The target is CheY, or a CheY-like receiver domain, from Paracoccus chinensis, a member of a protein family that relays signals in bacteria.

Target sequence: MTANPPLAALKGCRVLVVEDEFFQAKDLARALSEAGAVPVGPVPSFRDAVEALDRNDVIDAAVLDINLRGQMAYEVADVLASRGIPFLFATGYDPELLPEAHRDRPIYEKPFRMDYLLAGVASLCAQSAAKA

How does the starting design sit on it? It is an antibody Fv, numbered here sequentially along each chain.

Starting design: VH: QVQLQQSDAELVKPGASVKISCKASGYDFTNSIIHWAKQKPEQGLEWIGYINIKNGNIKYNEKFKGKATLTADKSSSTAYMQLNSLTSEDSAVYFCKRLSSKHWGQGTTLTVSS VL: DIQMTQSPASLSVSVGETVTITCRASENVRGFLAWYQQKQGKSPQLLVYAADLLADGVPSRFSGSGSGTQYSLKINSLQSEDFGSYYCQHSFTLPWTFGGGTRLEIK

Predicted starting complex, target first:
Amino acid sequence: MTANPPLAALKGCRVLVVEDEFFQAKDLARALSEAGAVPVGPVPSFRDAVEALDRNDVIDAAVLDINLRGQMAYEVADVLASRGIPFLFATGYDPELLPEAHRDRPIYEKPFRMDYLLAGVASLCAQSAAKA
Amino acid sequence: QVQLQQSDAELVKPGASVKISCKASGYDFTNSIIHWAKQKPEQGLEWIGYINIKNGNIKYNEKFKGKATLTADKSSSTAYMQLNSLTSEDSAVYFCKRLSSKHWGQGTTLTVSS
Amino acid sequence: DIQMTQSPASLSVSVGETVTITCRASENVRGFLAWYQQKQGKSPQLLVYAADLLADGVPSRFSGSGSGTQYSLKINSLQSEDFGSYYCQHSFTLPWTFGGGTRLEIK
């Protein structure tokens, strides 16, 4: 039995989506679901991300927009990093504003191809499935 | 309904090891994280660490590295914490819990007596 | 490590009074703050998560508030079943730490 290498990792992967633009968030969640992942959220704000992180035991990976209605996603990134949850940025804005601690994370600039983003998320899911 | 049932109180000698169990029911154990905490009457609560049941990832409070070992058995829906090289400072009540959920285990009292 | 300083350490009040317990973090915990109640001989029970969200089944006389480094738990119209110990805990960055606790005694 041979798994489909990159996208097979999405199966059952619980992915937190932090994105304040409704249709973009919905499109991403649908694409994740269709690929076999379990979207958590999507959540449109830092406050809702805090709630989601406190209510959900397992989050395997995350997709973050850098700018959440005027609040930077850096604090969410700090929590994810502390918990060892791999994440990437999907953003239409300047990635050079990222703090040094997060500059090595994958960045997907809008507009991006959904299949490239899903491959990036699959890579995160694979990292999460590997033991520390 | 969610339940975390811990093993009974233990009385052990210094230098021994003990393994405390936390049996989960009423939810999908394999998609969860189990946290452990220590409580001494005069020193309050301390977070020991957690084990991610889904992927086996373990994080320890640095204070408890080498003292505590976290494991789990998916087939029995049970998480375990082993405490090694016990001293009187390890005498406490130990709890398992889910993240910020309502549910904690009932606690396991450990007494280390010379 | 982020230190959580909780005050007061103990408090003696009458049924029907309003109580406020405070928790100060040594660093900003971004609202990743929970409050627990612990009755003597029992495990802690969640009252509030995410700084101000009431856990299911918790009476509405409990409320949480705060942001940054300053958080509070308020108990309106105290009931006899509210006595016990109260703890805050942050869940921002590891390690997660608890406040020292507040023992609430009913006069």

VH covers target loops around D57 and D60: its K54 forms a salt bridge with D60, its R98 another with D57, and its Y50 hydrogen-bonds to the backbone of R83. VL lies across target helices: its R30 pairs with E75, its F32 rests against V50, L53 and V79, and its D52 pairs with R47. All these structures and outcomes are computed, not measured, so experiments could disagree. Which mutations should improve the fit?

Would VL L94N be a step backward for this binder? L94, in CDR-L3, hydrogen-bonds to S82 through its backbone.
Result: No, the prediction is more like standing still, and the starting design remains the running best. N94 keeps no lasting contact, and neighboring T93 leaves S82, while VL Y49 gains a hydrogen bond to R55. Those changes may cancel out.

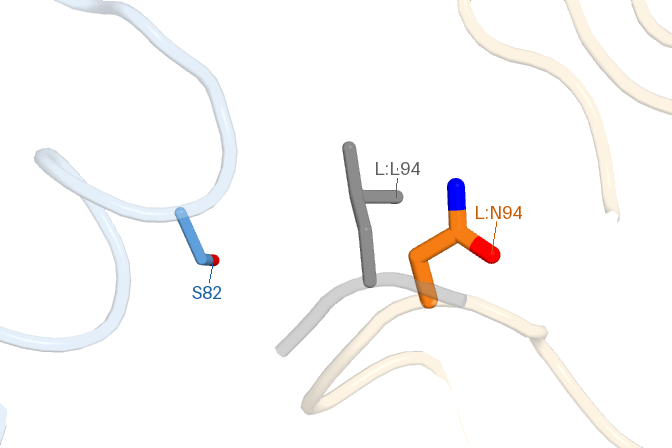
VL L94N near target S82, with the old side chain in gray, the new one in orange and the target in blue. Each close-up shows one of several predicted models, with close polar atoms joined by dashes; the description keeps to bonds found in a majority of the models.

Would ordering VH N57Q with L99Q give me a better binder than I have now? N57, in CDR-H2, only grazes R83. L99, in CDR-H3, lightly touches L53, D54, N56, D57 and R83.
Result: Yes, a better binder is predicted, and this becomes the running best. The Q57 side chain hydrogen-bonds to the backbone of R83 and G84, and Q99 does the same at N56. Polar side chains probably suit this exposed backbone, but the two mutations aren't separated.

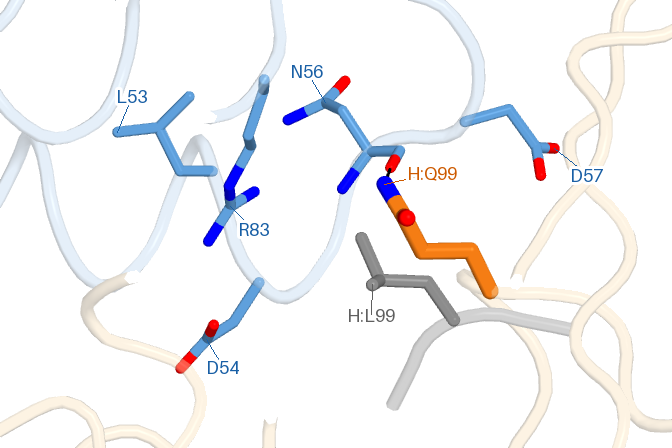
VH L99Q beside target L53, D54, N56, D57 and R83.

If the VL R30Y variant were made, would it lose grip on the target? R30, in CDR-L1, lies against F46 and E75 and forms a salt bridge with E75.
Result: No, its grip is predicted to tighten, and it becomes the running best. Y30 still rests on F46 and E75 but gives up the salt bridge. An aromatic ring beside F46 may be worth more here than the charge pair.

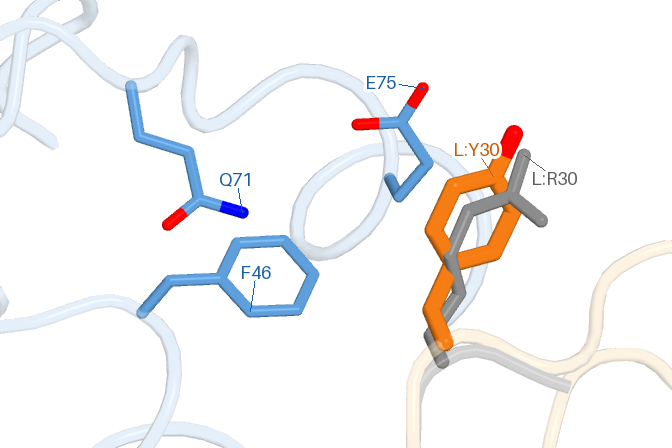
VL R30Y with target F46, Q71 and E75.

Would VH Q57I and Q99N, joined by VL Y49E and D56Y, be a step backward for this binder? The Q57 side chain bonds to the backbone of R83, and Q99 to that of N56 and D57. Y49 stacks on R55 and hydrogen-bonds to it, while D56 only grazes R55.
Result: Yes, binding is predicted to worsen, so the running best stays. I57 moves onto K131, N99 keeps only the N56 bond, E49 gains a salt bridge with R55, and Y56 finds no lasting contact. The lost backbone hydrogen bonds may outweigh the new salt bridge, though four mutations are mixed here.

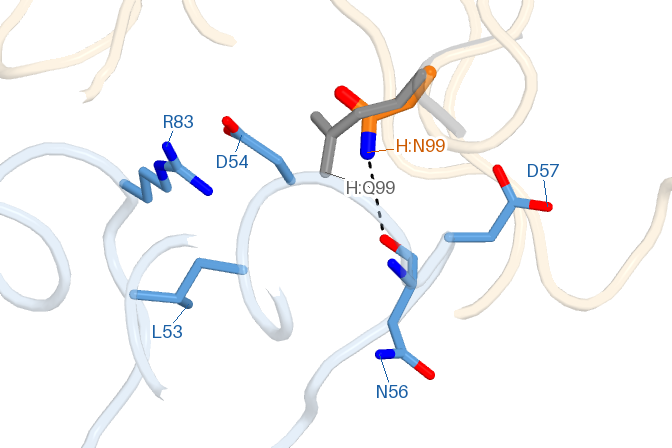
VH Q99N beside target L53, D54, N56, D57 and R83.

Would ordering VH N52W with K54N give me a better binder than I have now? Both sit in CDR-H2. N52 grazes V58. K54 bonds to the backbone of G12, lies along V58 and D60, and forms the salt bridge with D60.
Result: No, a far worse binder is predicted, and the running best stays. W52 covers V58, I59 and D60, but N54 merely brushes A132. Neutral N54 cannot replace lysine's charge pairing with D60, a likely part of the loss; W52's share is unknown.

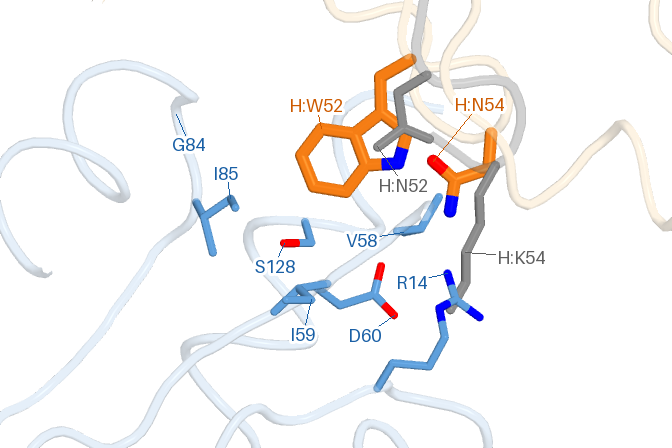
VH N52W and K54N around target R14, V58, I59, D60, G84, I85 and S128.

If the VL F92Y variant were made, would it lose grip on the target? F92, in CDR-L3, rests on E75 and V79.
Result: No, its grip is predicted to stay about the same, and the running best is unchanged. Y92 keeps both neighbors and adds D78, including a hydrogen bond. The contacts don't explain why that brings no gain.

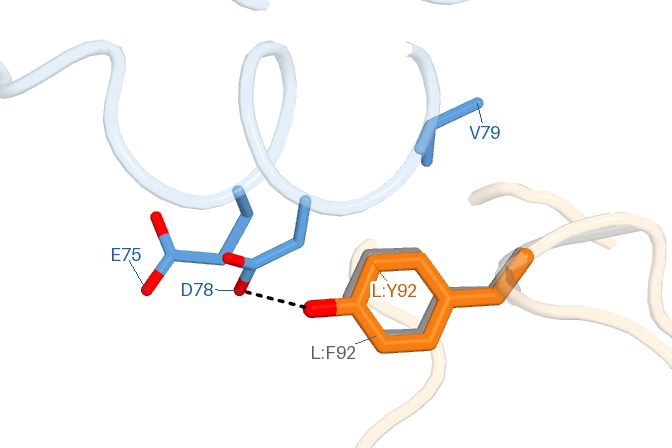
VL F92Y with target E75, D78 and V79.

Would VL G31L, L53K, F92Y and T93I together be a step backward for this binder? G31 grazes R47 and V50, L53 lies on E51, F92 rests on E75 and V79, and T93 touches D78 and S82.
Result: No, a step forward is predicted, and this becomes the running best. K53 forms a salt bridge with E51, despite sitting near like-charged R47. Y92 again bonds to D78, while L31 and I93 keep their predecessors' neighbors. Since F92Y alone changes little, K53's opposite charge to E51 may help, but the combination hides each share.

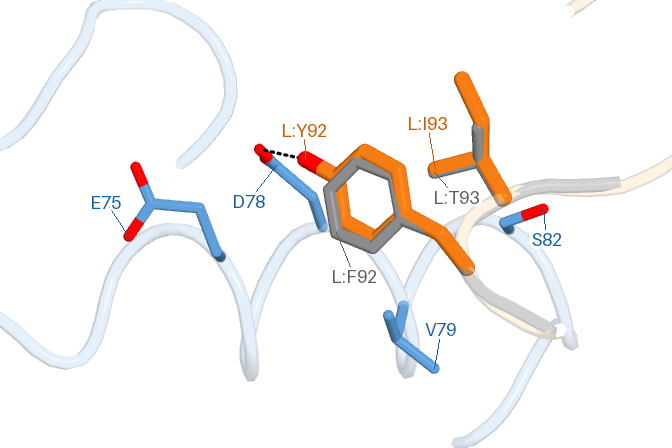
VL F92Y and T93I with target E75, D78, V79 and S82.

Would ordering VL F32L give me a better binder than I have now? F32, in CDR-L1, rests against V50, L53 and V79.
Result: No, a worse binder is predicted, and the running best stays. L32 reaches only V50, and Y92 loses its contact with E75. Leucine is smaller and lacks the aromatic ring, so it probably fills this greasy patch less well.

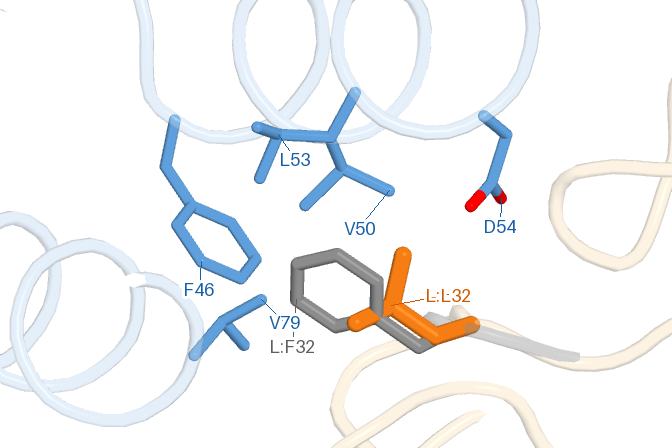
VL F32L with target F46, V50, L53, D54 and V79.

If the variant with VH Q57W and VL Y30W, K53H and Y92H were made, would it lose grip on the target? Q57 bonds to the backbone of R83, Y30 rests on F46 and E75, K53 pairs with E51, and Y92 touches E75, D78 and V79, with a hydrogen bond to D78.
Result: Yes, its grip is predicted to loosen, and the running best stays. W57 covers R83, G84 and K131 without the backbone bond. W30 adds Q71, M72 and a hydrogen bond to E75; H53 swaps its salt bridge for a hydrogen bond; H92 leaves D78 but bonds to E75. Extra bulk may not repay the lost polar pairings, though no single mutation can be blamed.

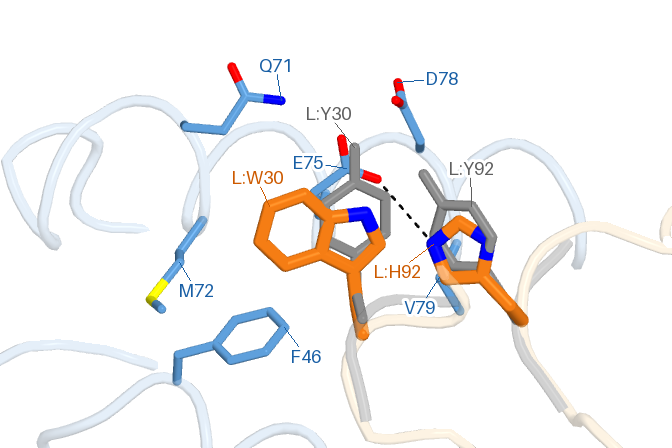
VL Y30W and Y92H with target F46, Q71, M72, E75, D78 and V79.

Would VH S32D and S100G, with VL Y92D and I93L, be a step backward for this binder? S32 grazes D57 and V58. S100 hydrogen-bonds to D57 and rests on R55 and N56. Y92 bonds to D78 and covers E75 and V79, while I93 touches D78 and S82.
Result: Yes, binding is predicted to worsen greatly, and the running best stays. D32 sits close to D57 and D92 close to E75, while G100 loses the D57 bonds and L93 trades S82 for V79. Negative charges facing each other probably repel, though the four effects can't be separated.

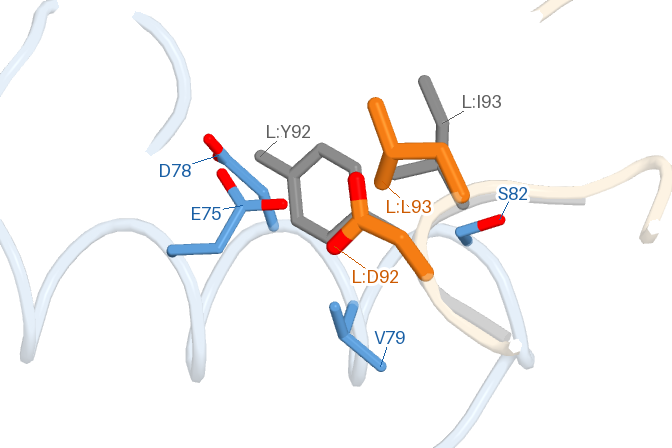
VL Y92D and I93L with target E75, D78, V79 and S82.

Would ordering VH R98T with S100D give me a better binder than I have now? R98, in CDR-H3, forms the salt bridge with D57; S100 hydrogen-bonds to D57 and rests on R55 and N56.
Result: No, a roughly equivalent binder is predicted, and the running best stays. T98 settles on N56, while D100 lies on R55 and bonds backbone to backbone with D54. D100's negative charge near R55 may offset the lost salt bridge.

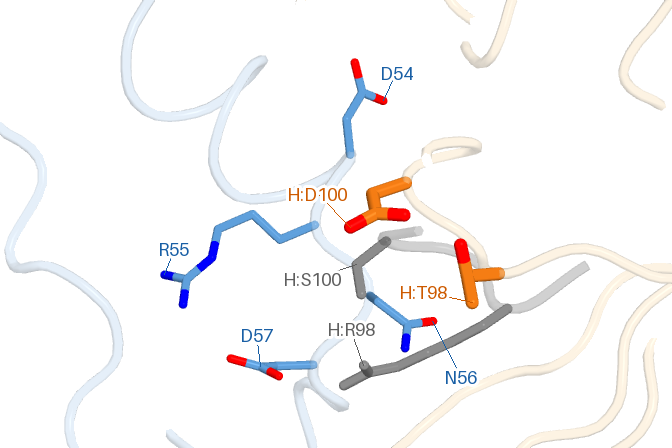
VH R98T and S100D with target D54, R55, N56 and D57.

If the variant with VH K54Y and Q99R and VL Y30F and L94I were made, would it lose grip on the target? K54 pairs with D60 and bonds to the backbone of G12; Q99 bonds to the backbone of N56 and D57. Y30 rests on F46 and E75, and L94's backbone bonds to S82.
Result: Yes, its grip is predicted to loosen greatly, and the running best stays. Y54 touches only D60. R99 gains backbone bonds at L53 and D54 but sits near like-charged R83, and S100 loses its D57 bonds. F30 and I94 keep the old contacts. Losing lysine's charge is a plausible cause, not an isolated one.

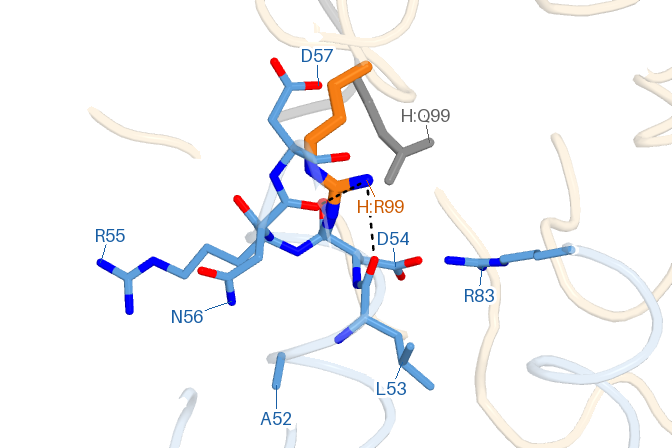
VH Q99R with target A52, L53, D54, R55, N56, D57 and R83.

Would VH I33F with K54V be a step backward for this binder? I33, in CDR-H1, rests on D57 and V58, and its backbone bonds to D57. K54 holds D60, V58 and the backbone of G12.
Result: Yes, binding is predicted to worsen greatly, and the running best stays. F33 keeps its neighbors but loses the backbone bond, and V54 retains only V58. Uncharged valine cannot pair with D60, which probably contributes; F33's share is unclear.

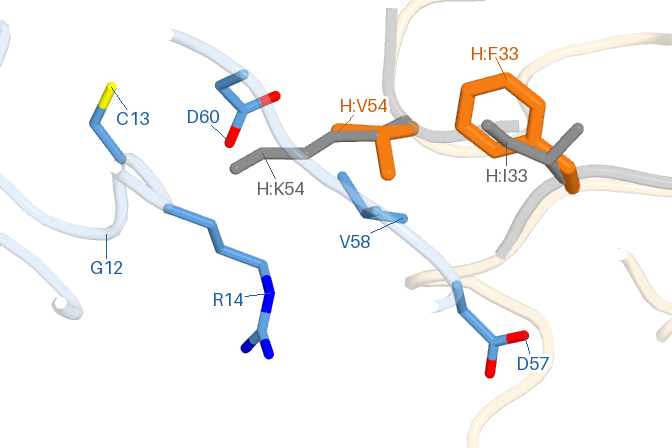
VH I33F and K54V with target G12, C13, R14, D57, V58 and D60.

Would ordering VL L31V with Y49H give me a better binder than I have now? L31 grazes R47 and V50; Y49 rests on E51 and R55.
Result: No, a roughly equivalent binder is predicted, and the running best stays. V31 makes fuller contact with R47 and V50, and H49 keeps Y49's neighbors, but K53 loses its salt bridge with E51. These shifts may balance.

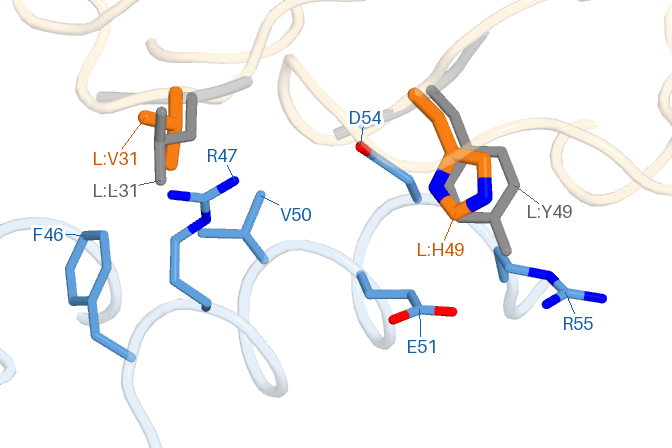
VL L31V and Y49H with target F46, R47, V50, E51, D54 and R55.

If the variant with VH S32R, K54E and R98T and VL Y92K were made, would it lose grip on the target? S32 grazes D57 and V58, K54 pairs with D60, R98 pairs with D57, and Y92 bonds to D78 and covers E75 and V79.
Result: Yes, its grip is predicted to loosen, and the running best stays. R32 rests on V58, E54 finds no lasting contact, T98 just grazes D57, and K92 leaves D78 for a salt bridge with E75. Glutamate's negative charge cannot pair with D60, a likely part of the cost among four mutations.

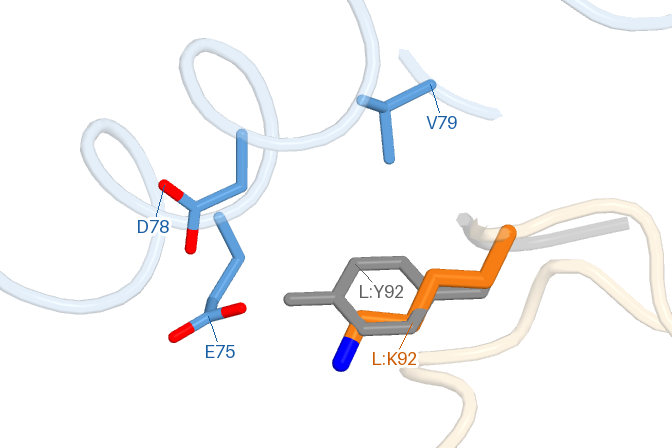
VL Y92K with target E75, D78 and V79.

Would VL L31V, now on its own, be a step backward for this binder? L31 grazes R47 and V50.
Result: No, the prediction is more like standing still, and the running best stays. V31 touches both neighbors more fully. Both side chains are small and hydrophobic, which may be why the swap matters little.

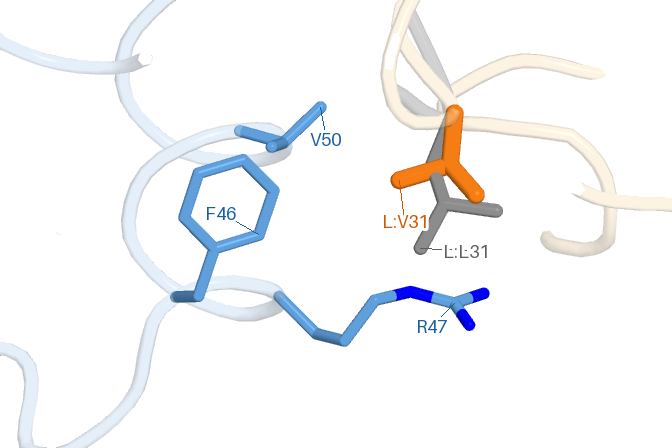
VL L31V with target F46, R47 and V50.

Would ordering VH K54L with S100K give me a better binder than I have now? K54 pairs with D60, touches V58 and bonds to the backbone of G12; S100 hydrogen-bonds to D57 and rests on R55 and N56.
Result: No, a worse binder is predicted, and the running best stays. L54 keeps only V58, while K100 rests on D57 and makes backbone bonds to R55 and D57. The missing charge at position 54 again probably hurts, though K100 may contribute.

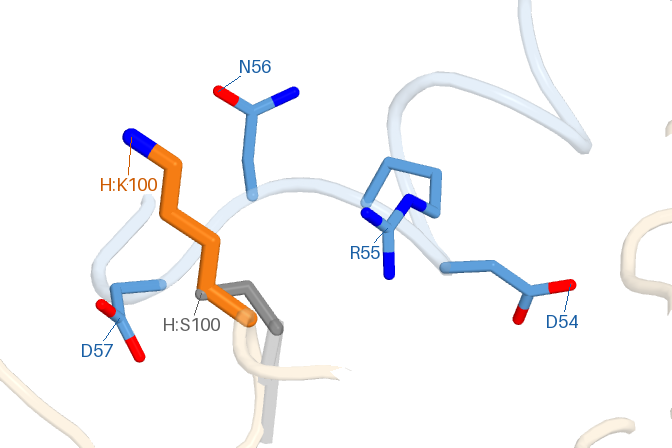
VH S100K with target D54, R55, N56 and D57.

So which design finishes on top? The one carrying VH N57Q and L99Q and VL R30Y, G31L, L53K, F92Y and T93I. It is predicted to bind far better than the starting design.

Final design: VH: QVQLQQSDAELVKPGASVKISCKASGYDFTNSIIHWAKQKPEQGLEWIGYINIKNGQIKYNEKFKGKATLTADKSSSTAYMQLNSLTSEDSAVYFCKRQSSKHWGQGTTLTVSS VL: DIQMTQSPASLSVSVGETVTITCRASENVYLFLAWYQQKQGKSPQLLVYAADKLADGVPSRFSGSGSGTQYSLKINSLQSEDFGSYYCQHSYILPWTFGGGTRLEIK

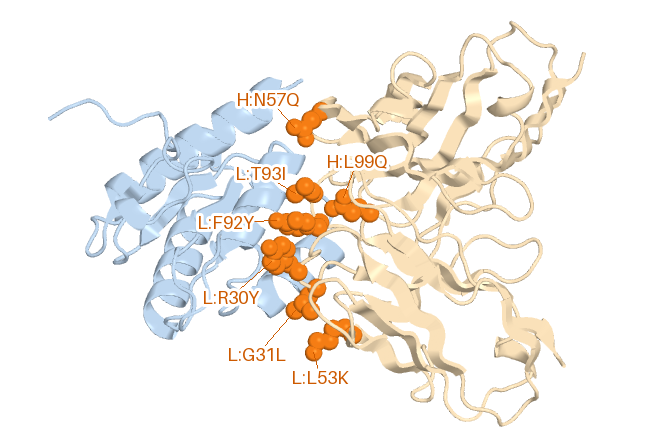
The whole final complex, target in pale blue and binder in pale orange, with side chains that differ from the start as orange spheres.

What, then, does this target want from a binder? The predictions favor a long, positively charged side chain at VH 54, facing D60. Every design that replaces K54 there is predicted to be worse, though always alongside other mutations. At VH 57 and 99, they favor glutamine, whose side chain can bond to the target's backbone; the replacements tried all come in weaker combinations.

On VL, position 32 wants a large aromatic side chain against V50, L53 and V79, the clearest lesson because F32L is tested alone. Position 30 favors tyrosine over arginine beside F46 and E75. Lysine at 53 can pair with E51, but its benefit is not isolated. Position 92 accepts phenylalanine or tyrosine about equally, and position 31 accepts leucine or valine.

What should be avoided? Probably negative charge facing D57, D60 or E75, and swapping polar contacts for bulk alone. VH R98 looks less essential than its salt bridge suggests, since R98T with S100D is predicted to hold steady.